Interviewer: The target is a bacterial EthD domain-containing protein: MIFMSQSGITDPKQQAAWDRWYLDHLQVMLTVDGIESAQRFELLQGHASPSLAIYSIASPEVFQDAYYLRIRGMGAWLPLIDREHYHRNLFTGLDIAPEVPDTGVLLVADRHEPEPMRAGSVWTWLEAAGLDRSTPYRGIAVVPSASALDVPGTDVASYRPVTGRLCA

The starting design is an 82-residue minibinder: SRELTPEEREEFERQVALLEERIDVLARKDPEQASIIRFFLDLIFYAIESGEITLEDFKDANILKRYFGPKEMKAILALINQ

Folding the sequences together gives this model.
């Protein structure tokens, strides 16, 4: 299953400190039993949350784990989190999130149902399975080299990886 | 602020799991309201974990009013009292 945490902060002066905290937070999340990988992204283009973290999880039971409940979420950063950007979604359709290389881009498209996408990228459609259910379906595509990316439409978000795909 | 006792932590974890399940049900029919409630519950859960408020305060409508408007209060009380 795929867990996606979308967020952003309201104070640009705190961005660097938050990004440093988030790198440590990904490592802490990977110590939870059943969280198997993590990769964080920043928005390049589109109408979406500035920050996206993607985790591979074994099952929804991760969210009921006592240790997860102690370390989860934005913690002390919550007062600076922009509510309009804060979404947590659980999806089915993949067991392990694809790795996006340093030079690559992740494309994200939210839809009421899976649909044909423009040629040049391989799209995987994920189905909402829990948490916020912000969209019924989320399409993702990995573009291995940003230099080959055509400008996506306004209904497709593009993300740059800010970490490697970290593994448990 | 103070750390939760083992008994308080067990009760806290049980309450969190129950409310998350009820919010998941709400999200199927009103995902926008569920997202709002989940965000503000995260603020409250952090305040409990940090010792700023007690687990008993979480069930107090007067304390919840500090975090929610009237519409959200009605929705969250319905979830708590299921």

How do they meet?

Designer: Binder helix 2 lays F39 against target I81, R83 and Y86, L43 against L78, and Y46 against G75 and A76. Binder D42 forms salt bridges with target R72 and R88, and binder R38 with target D132. Helix 1 adds contacts with target A66, L69, R70, R72 and R133. Every structure and binding effect here is a computer prediction, not a measurement.

Interviewer: What does E13N/I63V do to the binder?

Designer: Predicted affinity is higher, so this mutant becomes the running best. On helix 1, E13 rests against target A66 and L69, whereas N13 only grazes L69. Position 63, on helix 4, has no lasting target contact either way. Shedding a charge beside nonpolar residues may help, but the two changes cannot be separated.

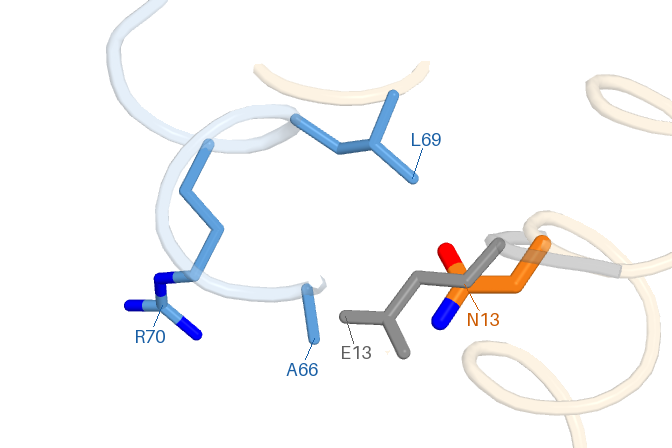
E13N beside target A66, L69 and R70, with the old side chain gray, the new one orange and target residues blue. Only one of the repeated predictions is pictured each time, with dashes for its possible hydrogen bonds; the text goes by what most predictions agree on, which may be fewer bonds.

Interviewer: And R9W/A34V on that background?

Designer: Predicted affinity is far lower. Binder R9 only brushes target R70, and A34 has no steady partner. The mutant cannot be placed reliably on the target, so there are no new contacts to explain the loss.

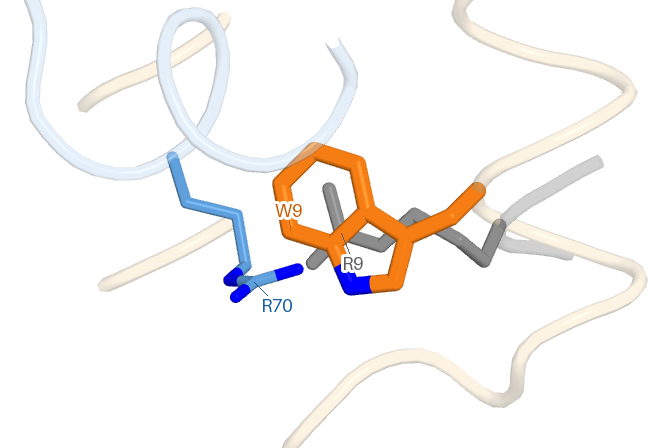
R9W beside target R70.

Interviewer: What about R9W/E49S?

Designer: That gives lower predicted affinity. W9 lies against target R70, as aromatic rings often do with arginine, and position 49 stays off the interface. Binder D42 gains a hydrogen bond to target Y86, while binder R38 loses its packing against target R88, which may contribute.

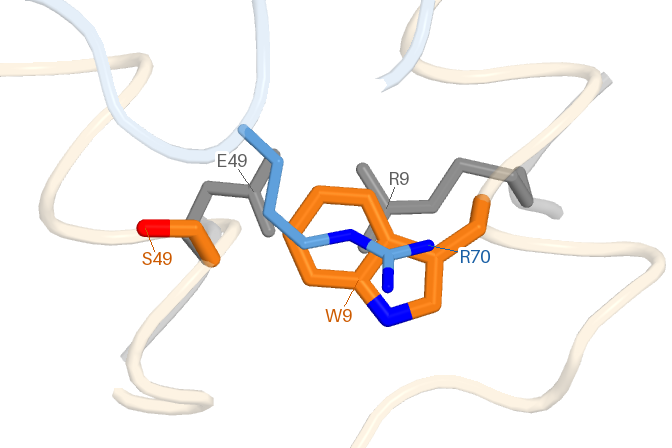
R9W/E49S with target R70.

Interviewer: And R9W/I48V?

Designer: Much lower predicted affinity. W9 again meets target R70, and neither residue at 48 holds a target contact. Binder E20 even gains a salt bridge to target R88, and D42 a hydrogen bond to target Y86, so the contacts don't explain the drop. R9W is common to three losses, making it suspect, though it never appears alone.

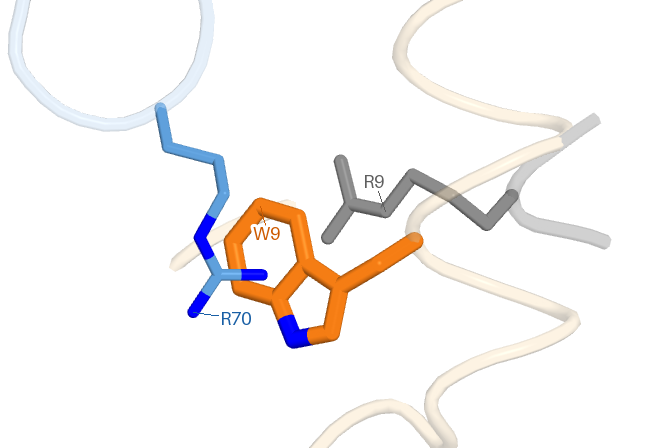
R9W near target R70.

Interviewer: How does F39L fare?

Designer: Its predicted affinity is lower. On helix 2, F39 spans target I81, R83 and Y86; leucine keeps the latter two but loses I81. New hydrogen bonds from binder S35 to target D132 and the Y86 backbone don't compensate. The ring probably covers this patch better.

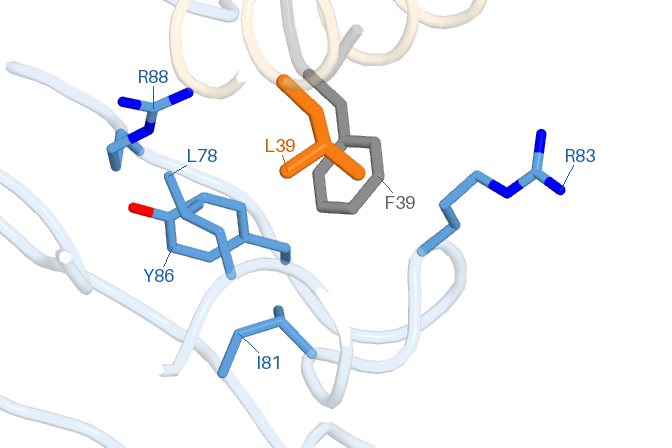
F39L among target L78, I81, R83, Y86 and R88.

Interviewer: What happens with V16I?

Designer: Predicted affinity is about the same, and the change is not kept. V16, on helix 1, skims target L69, and isoleucine skims both L69 and R72. One extra carbon apparently buries too little surface to matter.

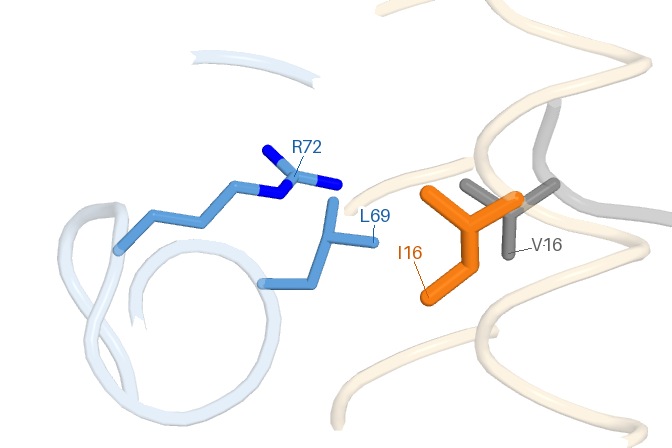
V16I beside target L69 and R72.

Interviewer: How about N13R/Y46R?

Designer: Predicted affinity ends up far lower, with no dependable pose. In the running best, N13 grazes target L69 and Y46 covers the target loop at G75 and A76. Those small residues suit a flat ring, and added arginines may be repelled by this arginine-rich site, but either change could be responsible.

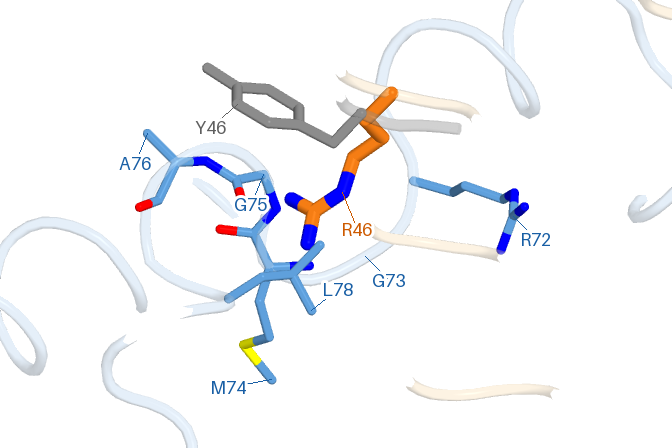
Y46R laid onto the earlier design's pose, with target R72, G75, A76 and L78.

Interviewer: What comes of L43W/Y46F?

Designer: Predicted affinity is essentially unchanged, so the running best stays. W43 keeps leucine's contact with target L78 and adds P79, while F46 keeps target G75 and A76 and adds L78. Binder R38 moves away from the like charge of target R88 but loses its hydrogen bond to the L131 backbone. Gains and losses may cancel.

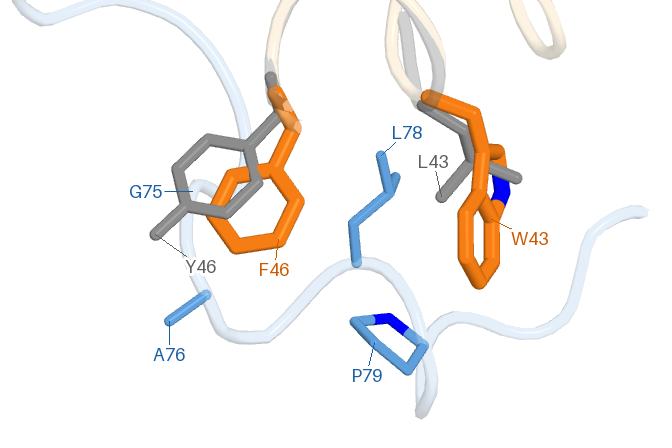
L43W/Y46F against target G75, A76, L78 and P79.

Interviewer: And D24P/D42Y?

Designer: This mutant has far lower predicted affinity and no trustworthy placement. Tyrosine removes the charge with which binder D42 bridges target R72 and R88. D24 hardly touches target L131, but proline there could distort helix 1. Either is a plausible cause.

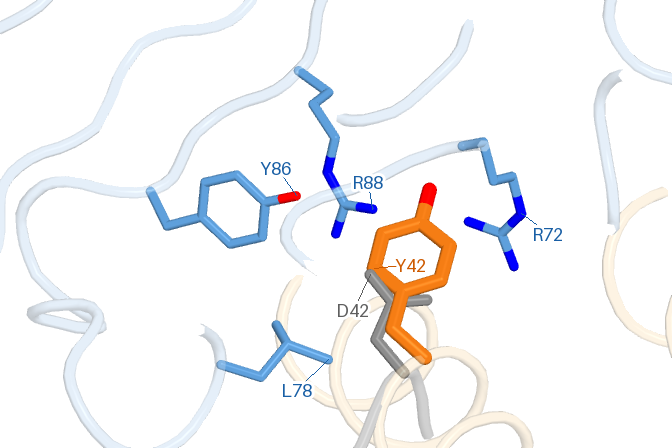
D42Y laid onto the earlier design's pose, with target R72, L78, Y86 and R88.

Interviewer: What does R38F/Y46W give?

Designer: Far lower predicted affinity, and the pose is uncertain. Binder R38 pairs with target D132 and hydrogen-bonds to the L131 backbone, and a phenylalanine side chain can do neither. Tryptophan at 46 might also crowd target G75 and A76.

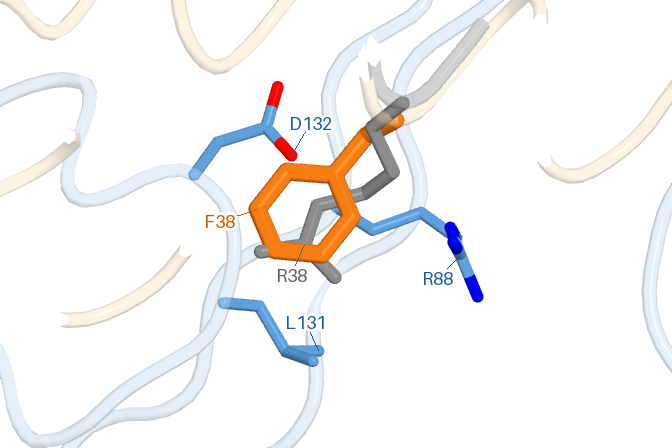
R38F beside target R88, L131 and D132.

Interviewer: How does F39W/D42E turn out?

Designer: Predicted affinity is much lower. Yet W39 retains phenylalanine's partners and adds target L78, E42 still bridges target R72 and R88, and binder D24 gains a salt bridge to target R133. The contacts don't account for it; perhaps the larger side chains strain a close fit.

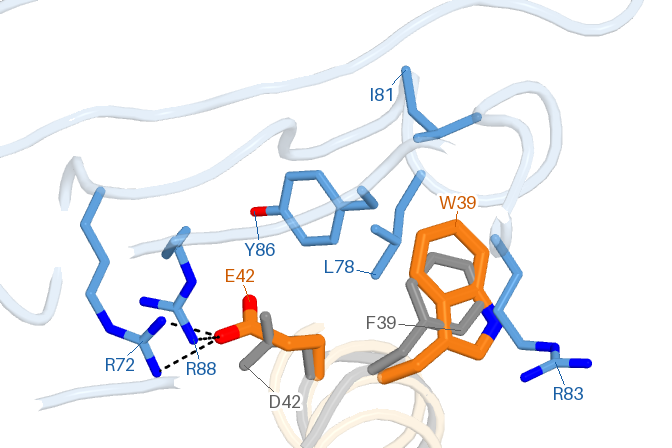
F39W/D42E among target R72, L78, I81, R83, Y86 and R88.

Interviewer: What of P31K/Y46T?

Designer: The predicted affinity is far lower, and no reliable complex emerges. Binder P31 lightly touches target D132 and R133, so lysine would face both charges and might alter the start of helix 2. Threonine probably cannot cover target G75 and A76 as the Y46 ring does.

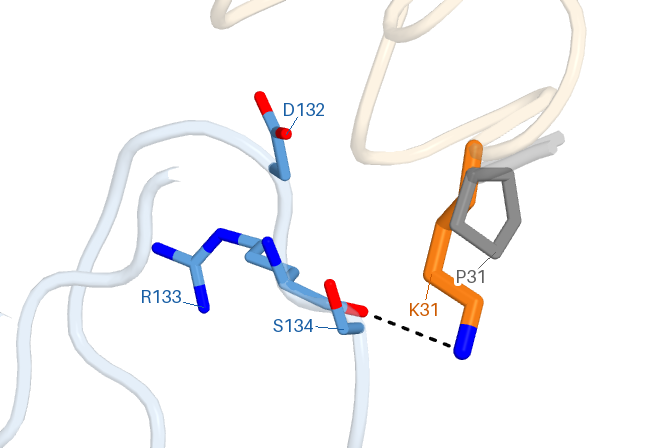
P31K near target D132, R133 and S134.

Interviewer: And D24F/Y46F?

Designer: Here too predicted affinity is far lower, without a convincing pose. Phenylalanine at 46 is tolerated alongside L43W, so suspicion falls on D24F, which replaces a small acid near target L131 with a bulky ring. That remains an inference.

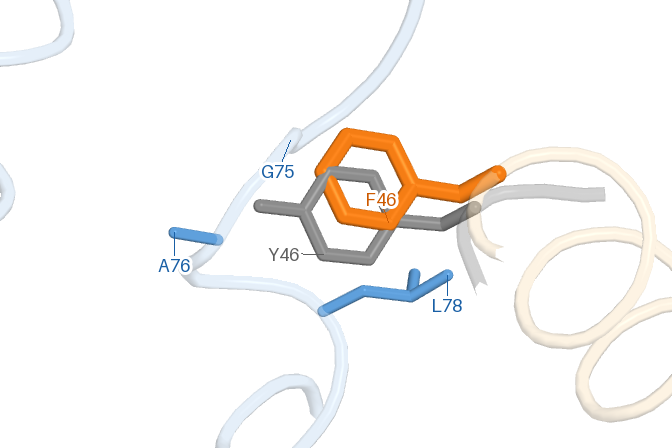
Y46F beside target G75, A76 and L78.

Interviewer: Where does F12L/L43V land?

Designer: At higher predicted affinity, and both changes are carried forward. Position 12, on helix 1, has no steady target contact before or after. V43 only brushes target L78, where leucine packs against it, and binder S35 gains a hydrogen bond to target D132. Smaller side chains may let the helices settle differently, though neither change can be credited alone.

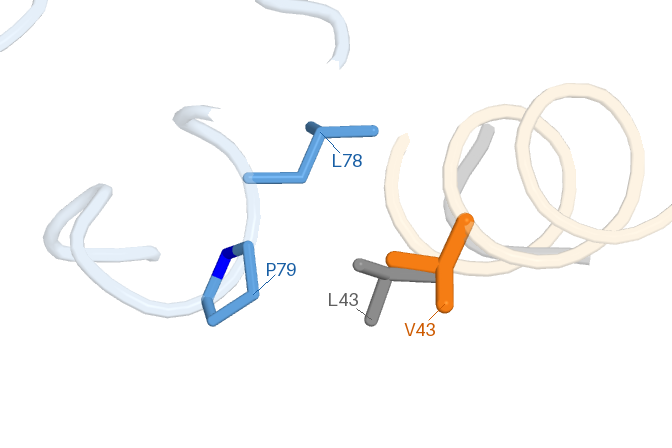
L43V beside target L78 and P79.

Interviewer: What follows from E20D/R38S?

Designer: Predicted affinity is lower than for the new running best. The shorter D20 loses the salt bridge to target R72, and S38 gives up arginine's bonds to target D132 and L131. Binder D42 also loses its bridge to target R88. Binder D24 now pairs with target R133, and S35 hydrogen-bonds to target H87 and the Y86 backbone, but these seem insufficient replacements.

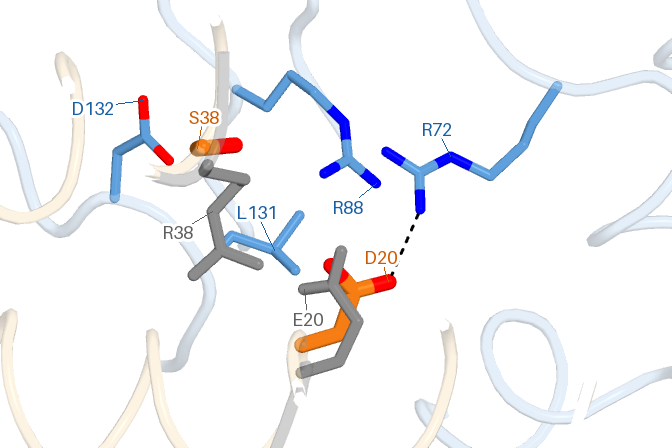
E20D/R38S with target R72, R88, L131 and D132.

Interviewer: How about D24A/F45L?

Designer: It comes out lower in predicted affinity. A24 loses a faint contact with target L131, while position 45 on helix 2 still just grazes target R72. Binder N13 gains packing against target A66, and D42 a hydrogen bond to target Y86. These small shifts leave the loss unexplained.

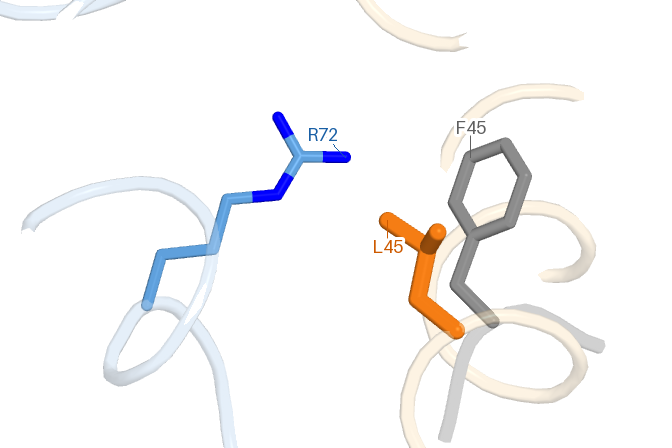
F45L beside target R72.

Interviewer: What does A17I do?

Designer: Predicted affinity is higher, and the change is kept. Alanine at this helix 1 position makes no steady target contact, whereas isoleucine reaches target Q64 and L69, probably filling a gap with nonpolar surface. Binder R9 also no longer holds its charge close to that of target R70.

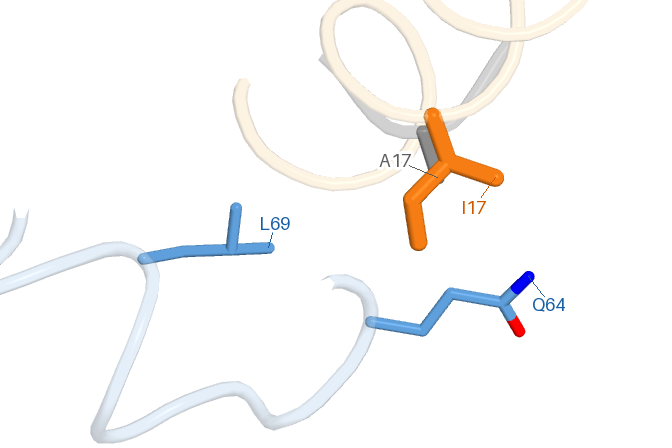
A17I beside target Q64 and L69.

Interviewer: Which design is best overall?

Designer: The one carrying F12L/E13N/A17I/L43V/I63V, with far higher predicted affinity than the start and a confidently modelled interface: SRELTPEEREELNRQVILLEERIDVLARKDPEQASIIRFFLDVIFYAIESGEITLEDFKDANVLKRYFGPKEMKAILALINQ

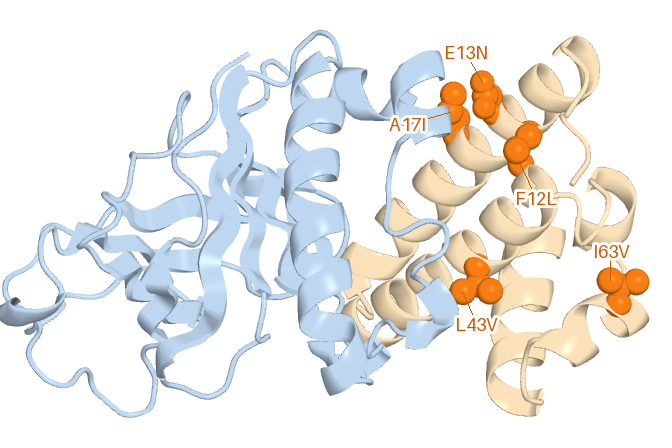
The whole final complex, with the target pale blue, the binder pale orange and side chains that differ from the start as orange spheres.

Interviewer: So what does this target want from a binder?

Designer: On helix 2, the predictions favor arginine at 38 for target D132 and the L131 backbone, and aspartate at 42 between target R72 and R88. They favor phenylalanine at 39 over target I81, R83 and Y86, and tyrosine, or possibly phenylalanine, at 46 over target G75 and A76. Binder S35 adds a hydrogen bond to target D132, and valine suffices at 43. On helix 1, they favor isoleucine at 17 against target Q64 and L69, with neutral asparagine at 13 nearby.

They argue against removing the charges at 38 and 42, shrinking 39, enlarging 39 and 42 together, placing tryptophan at 9, replacing D24, or putting arginine, threonine or tryptophan at 46. Most of that evidence comes from paired changes, so the clearest single-position preferences are phenylalanine over leucine at 39 and isoleucine over alanine at 17.